Q: What chemical problem does this site pose?

A: The target is RidA, an enamine deaminase from Glycomyces. A nanobody must fit a helical surface mixing glycines, a histidine and both kinds of charge, bordered by a loop with exposed backbone. All structures and outcomes here come from computation, not measurement.

Q: The target sequence is: MSELHPTGGYDHVTIVEPGRLAFLAGQCPVDAQERVVGVGDLDAQIERTAANCLAALAAAGARPEDVVRSVVYVVSGESRVVGGAWHRLAEHPELGPAFKAASTVTGVTALGYQDQLIEVDLTAKLPE

The starting nanobody is: EVQLVESGGGLVQPGGSLRLSCAASGRTSSIYAMAWFRQAPGQEREFVAGIRVGFEFTLYADSVRGRFTNSRDNSKNTLYLQMNSLRAEDTAVYYCAAGTRSSGGRMTRPESFPYWGQGTLVTVSS

Modelled complex:
């Protein structure tokens, strides 16, 4: 008997068949000079982080729908803010499919760049 | 069972403002998403704005971003759409929609919403 709640859009479990996996470095809302884009503006940082995720996926030869695992880190102690960030990513017009696989979102005290509010960690199964 | 009733539509001049309301009743505790869609004559329903209930998240279509503000009064189970700087192309019947966790899908797609109101007409004309 299934005891797991309806998720509203993501998998409780993603099972990966044998093949090549791409583990992406955590993507941050930074430009090419490692400056945080959108200081004090979580939504702007989400948008830049999503763009960086798309670039990193493309460099690996993967698409958002090839993502098999995601982890989202948000600098906030407020569950409404933390969950809201996840939903904004999941509804993103281009990156959104990456969040259909098994996913975790959590609030944290700080991330690696000064003023950084969000980081996204993706794992993709490469097509073949 | 969820029932949705829209109000606040009307005739307004370009550059004007209107505030739409969508009152939800019935099994409102099951509502996970609420959204506004609009439909002009001869067009398909178009996503305007939406929220996930319980989170700080509001999604806007590019065509209305910066002009429309979506908000919800949790105590009254009512979704509001404040429409400013209205243009002739905003003329449409505006529909309120509601979905549950079981309905799933992208908020921008009408197929994600099992519950709909009857609509309220907004006409932007000089």

How do they meet?

A: Numbering runs sequentially along each chain. The binder's CDR1 and CDR2 loops lie against the target helix bearing His87 and Glu91, while CDR3 reaches Glu91 and the Pro6 loop. Each round is compared with the template, the best design so far.

Q: Would F55Q+R106H be worth keeping for binding?

A: No, predicted binding declines sharply. Phe55 in CDR2 rests on the target's Gly83, Gly84 and His87, and Arg106 in CDR3 forms a salt bridge with Glu91. The variant has no reliable pose, and either loss could be responsible.

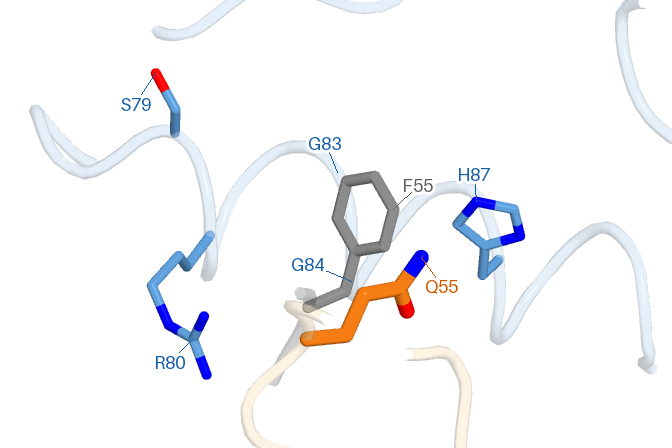
F55Q overlaid on the earlier pose near Gly83, Gly84 and His87, with the old side chain gray, the new orange and target residues blue. Only one of the repeated predictions is pictured each time, with dashes for its possible hydrogen bonds; the text counts only contacts that most of the models share.

Q: Up, down or flat: binding after G54F+S102V?

A: Far down, in the prediction, with no dependable pose. Gly54 in CDR2 hydrogen-bonds through its backbone to the target's Arg80, and Ser102 in CDR3 grazes Pro6. Added bulk may crowd either spot.

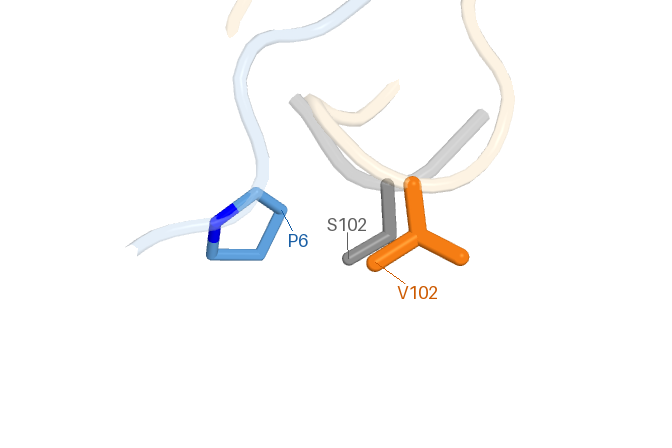
S102V beside the target's Pro6.

Q: How does M107A alter the interaction?

A: The modelled interaction is greatly diminished, and no convincing pose emerges. Met107 in CDR3 bonds to the target's Glu91 through backbone, which alanine also has, so the contacts don't explain this. Methionine may support the loop's shape.

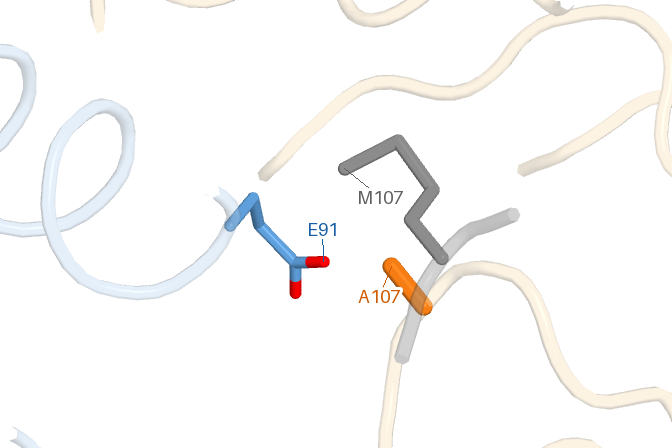
M107A beside the target's Glu91.

Q: Does R52Y+F55T bind better or worse than the template?

A: Better, as predicted, so it becomes the template. In CDR2, Tyr52 replaces arginine's salt bridge to the target's Glu91 with a hydrogen bond, and packs against both Glu91 and His87. Thr55 keeps phenylalanine's packing and adds a hydrogen bond to His87. The binder's Arg101 gains a bond to Thr7's backbone, while its Glu56 loses packing and a backbone bond with Arg80. This round cannot divide the credit.

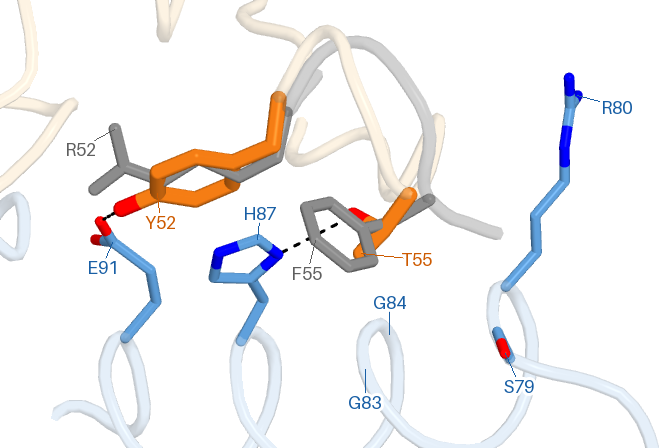
R52Y+F55T among the target's Gly83, Gly84, His87 and Glu91.

Q: Does binding get worse or better with L59E?

A: Most likely much worse, as no trustworthy pose is predicted. Leu59 in CDR2 leans on the target's Glu91, so glutamate there plausibly sets like charges against each other.

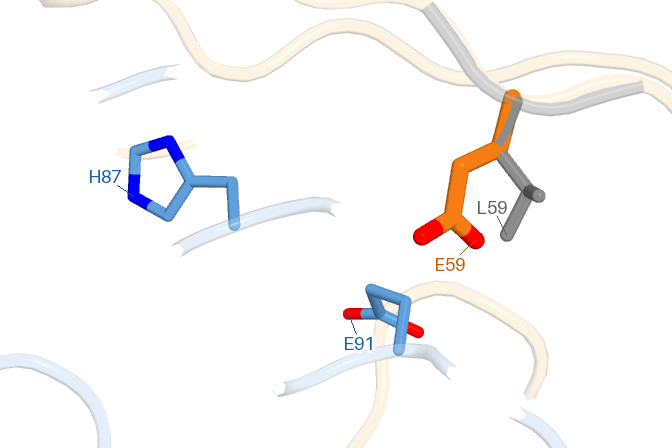
L59E overlaid on the earlier pose near the target's His87 and Glu91.

Q: If Y52H+R101E+S102R were adopted, would binding benefit?

A: No, computed binding falls steeply and the pose becomes uncertain. Besides shortening Tyr52, this reverses the charge of CDR3's Arg101, which lies along the target's Pro6, Thr7 and Gly8, and enlarges Ser102 against Pro6. No single mutation can be blamed.

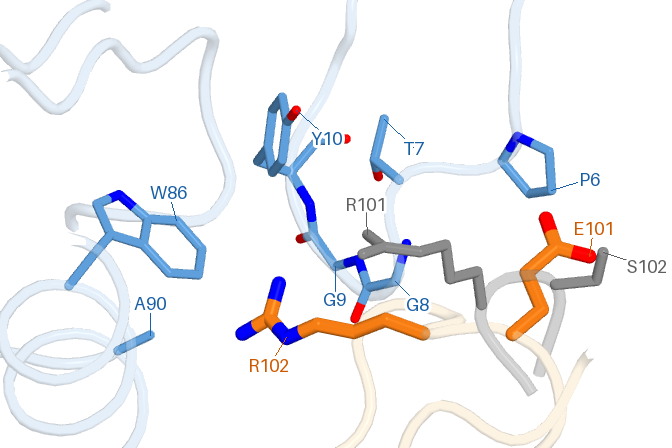
R101E+S102R overlaid on the earlier pose near the target's Pro6, Thr7 and Gly8.

Q: After G54D+E56D+R109S, is binding up, down or flat?

A: Up, by prediction, and all are carried forward. In CDR2, Asp54 only skims the target's Arg80 and His87, and Asp56 retains glutamate's salt bridge to Arg80. CDR3 position 109 makes no lasting contact either way, and the binder's Arg101 stops packing on Thr7. Extra negative charge near Arg80 might help, but the contacts offer no clear explanation.

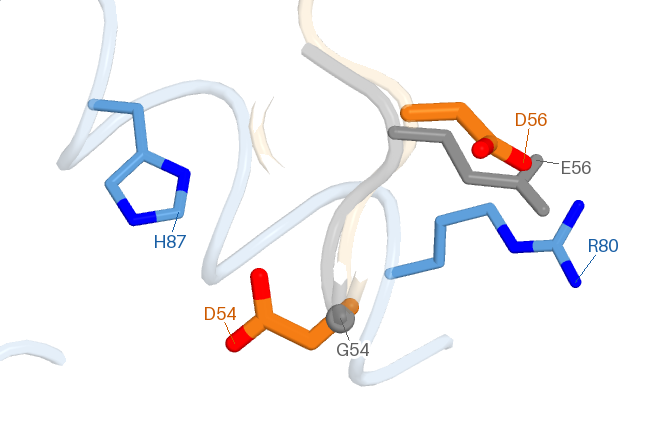
G54D+E56D near the target's Arg80 and His87.

Q: State how Y32D+R101G+G105S changes the interaction.

A: It is predicted to diminish. Tyr32 in CDR1 packs against the target's Gly8 and His87 and hydrogen-bonds to His87; aspartate holds neither. Gly101 preserves the backbone bond to Gly8 but gives up arginine's packing and its bond to Thr7. Ser105 in CDR3 loses glycine's faint contacts. Lost side-chain reach is a plausible cause.

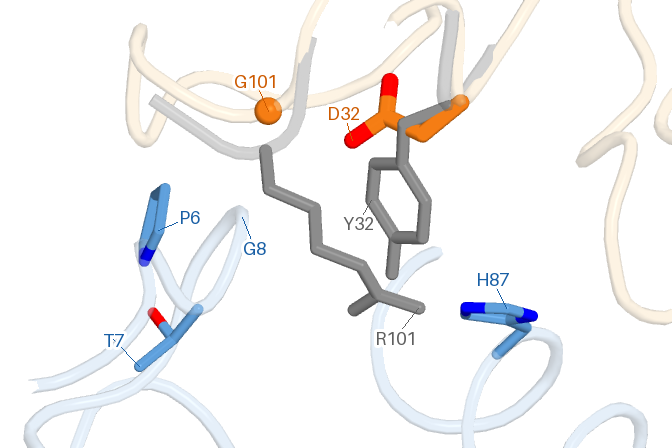
Y32D+R101G near the target's Pro6, Thr7, Gly8 and His87.

Q: Tell me whether D54E+L59V+R101Y leaves binding better or worse.

A: Far worse in the model, without a credible pose. Position 54 lengthens near the target's Arg80, valine shortens the side chain touching Glu91, and a ring replaces Arg101 along the Pro6 loop. Their effects cannot be separated.

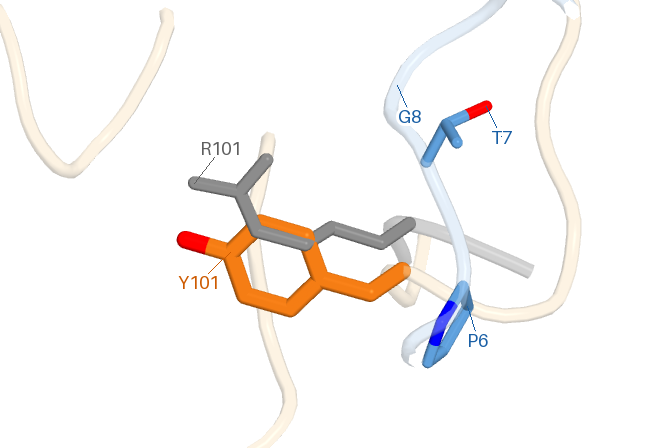
R101Y beside the target's Pro6, Thr7 and Gly8.

Q: Which way does binding go with Y52R?

A: It is expected to get much worse. Arginine restores the salt bridge to the target's Glu91, but tyrosine's packing there goes, and the binder's Tyr32 and Thr55 both lose their hydrogen bonds to His87. Small gains in CDR3 packing don't compensate. The ring seems to organize its neighbors around His87.

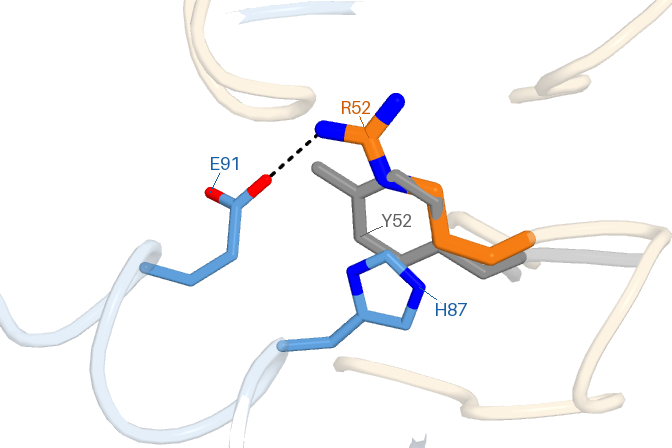
Y52R beside the target's His87 and Glu91.

Q: Is F57M+R106K worth adopting?

A: Not especially; predicted binding barely changes, so the template stays. Met57 in CDR2 keeps phenylalanine's packing on the target's His87 and Arg88 and adds Gly84, while the binder's Thr58 gains a backbone bond to Arg88. Lys106 loses arginine's bonds to the Ala90 and Glu91 backbone. Gains and losses may cancel.

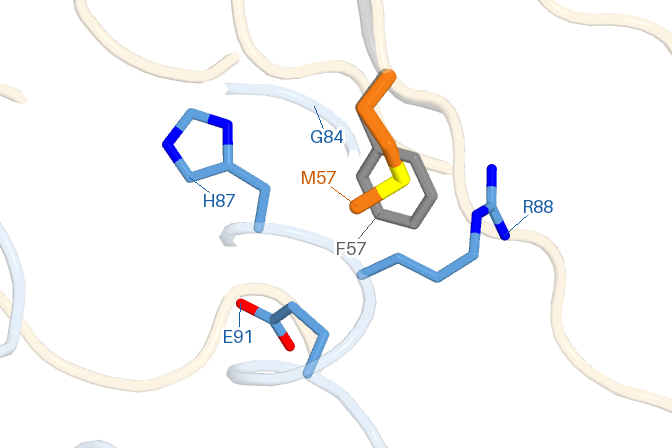
F57M among the target's Gly84, His87, Arg88 and Glu91.

Q: Up, down or flat with Y32V?

A: Down, the prediction says. Valine lacks tyrosine's length and hydroxyl, and loses hold of the target's Gly8 and His87. The binder's Arg101 also loses its bond to Thr7. As with aspartate, a short side chain apparently cannot span helix and loop.

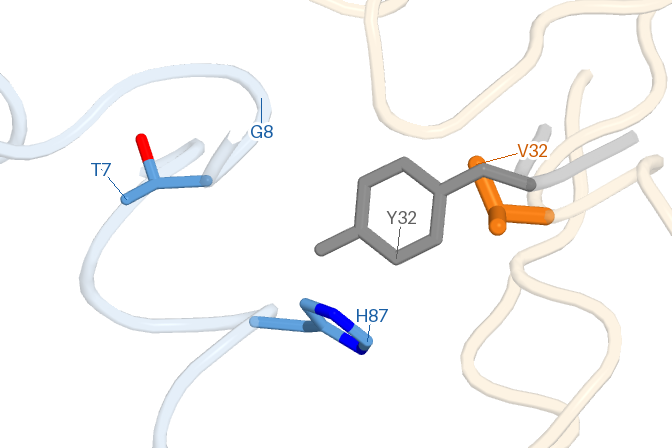
Y32V near the target's Thr7, Gly8 and His87.

Q: What does T108R do to the interaction?

A: It enhances the computed interaction and joins the template. This CDR3 position only brushes the target's Glu91, before and after. However, the binder's Arg106 gains a bond to Gly9's backbone and packing on Ala90, while its Asp56 loses the Arg80 salt bridge. The benefit looks indirect, perhaps through repositioning CDR3.

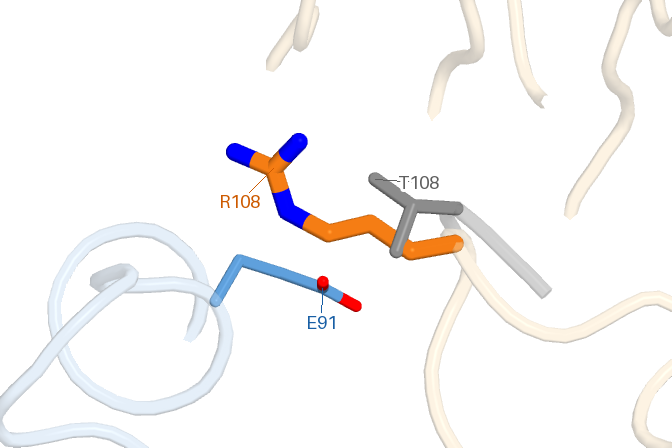
T108R near the target's Glu91.

Q: Is Y52R+T55I+G104P better or worse than the template?

A: Much worse by prediction, with no settled pose. Y52R is already unfavorable alone. Isoleucine also removes the hydroxyl that Thr55 offers the target's His87, and proline stiffens CDR3 near Gly8 and Gly9, though their own costs are unknown.

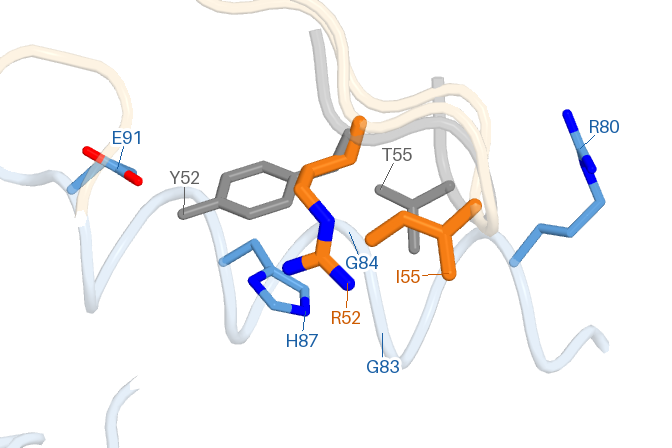
Y52R+T55I near the target's Gly83, Gly84, His87 and Glu91.

Q: Does Y52K make binding worse or better?

A: Far worse, the model suggests. Lysine touches the target's His87 but has no hold on Glu91. The binder's Tyr32 and Thr55 again lose their bonds to His87, and a new one from Asp54 does not make up for it. Positive charge appears a poor substitute for tyrosine's ring and hydroxyl.

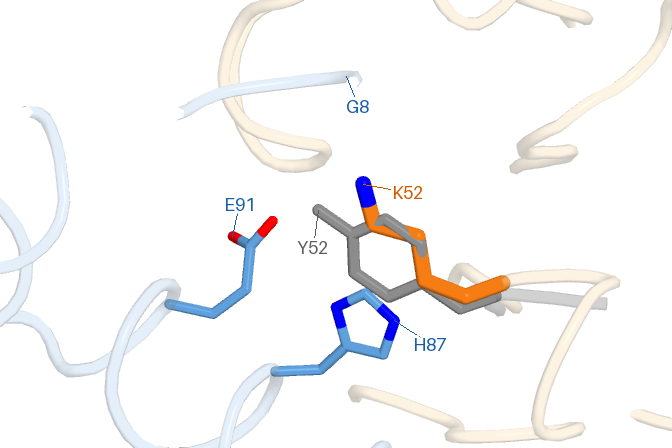
Y52K near the target's Gly8, His87 and Glu91.

Q: Which design is best overall?

A: The one carrying R52Y+G54D+F55T+E56D+T108R+R109S. It is predicted to bind far better than the start, with moderate confidence in its interface.

Its sequence is: EVQLVESGGGLVQPGGSLRLSCAASGRTSSIYAMAWFRQAPGQEREFVAGIYVDTDFTLYADSVRGRFTNSRDNSKNTLYLQMNSLRAEDTAVYYCAAGTRSSGGRMRSPESFPYWGQGTLVTVSS

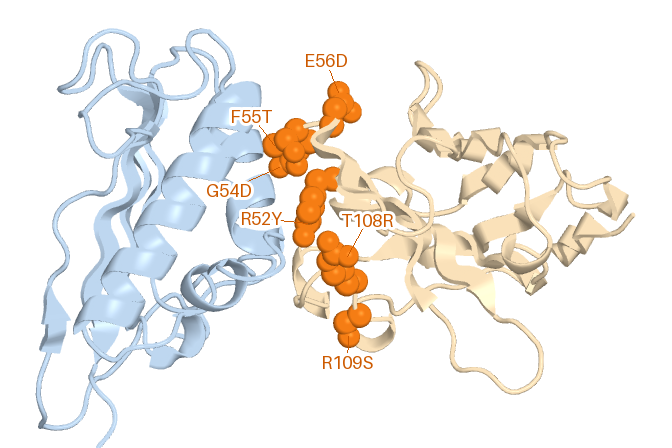
The final complex, with the target pale blue, the binder pale orange and side chains differing from the start as orange spheres.

Q: What does this target want from a binder?

A: The predictions favor surrounding the target's His87 and Glu91 with side chains that both pack and hydrogen-bond. On the binder, that means Tyr32 spanning Gly8 and His87, Tyr52 spanning His87 and Glu91, and, less firmly established, a small polar Thr55 over the helix glycines. Hydrophobic residues at 57 and 59 complete the patch. In CDR3, they favor Arg101 and Arg106 bonding to target backbone, although lysine at 106 is tolerated alongside Met57, with Met107 and Arg108 in apparent supporting roles.

They disfavor short side chains at 32, alanine at 107, glutamate at 59, and trading Tyr52 for a positive charge, even one that forms a salt bridge.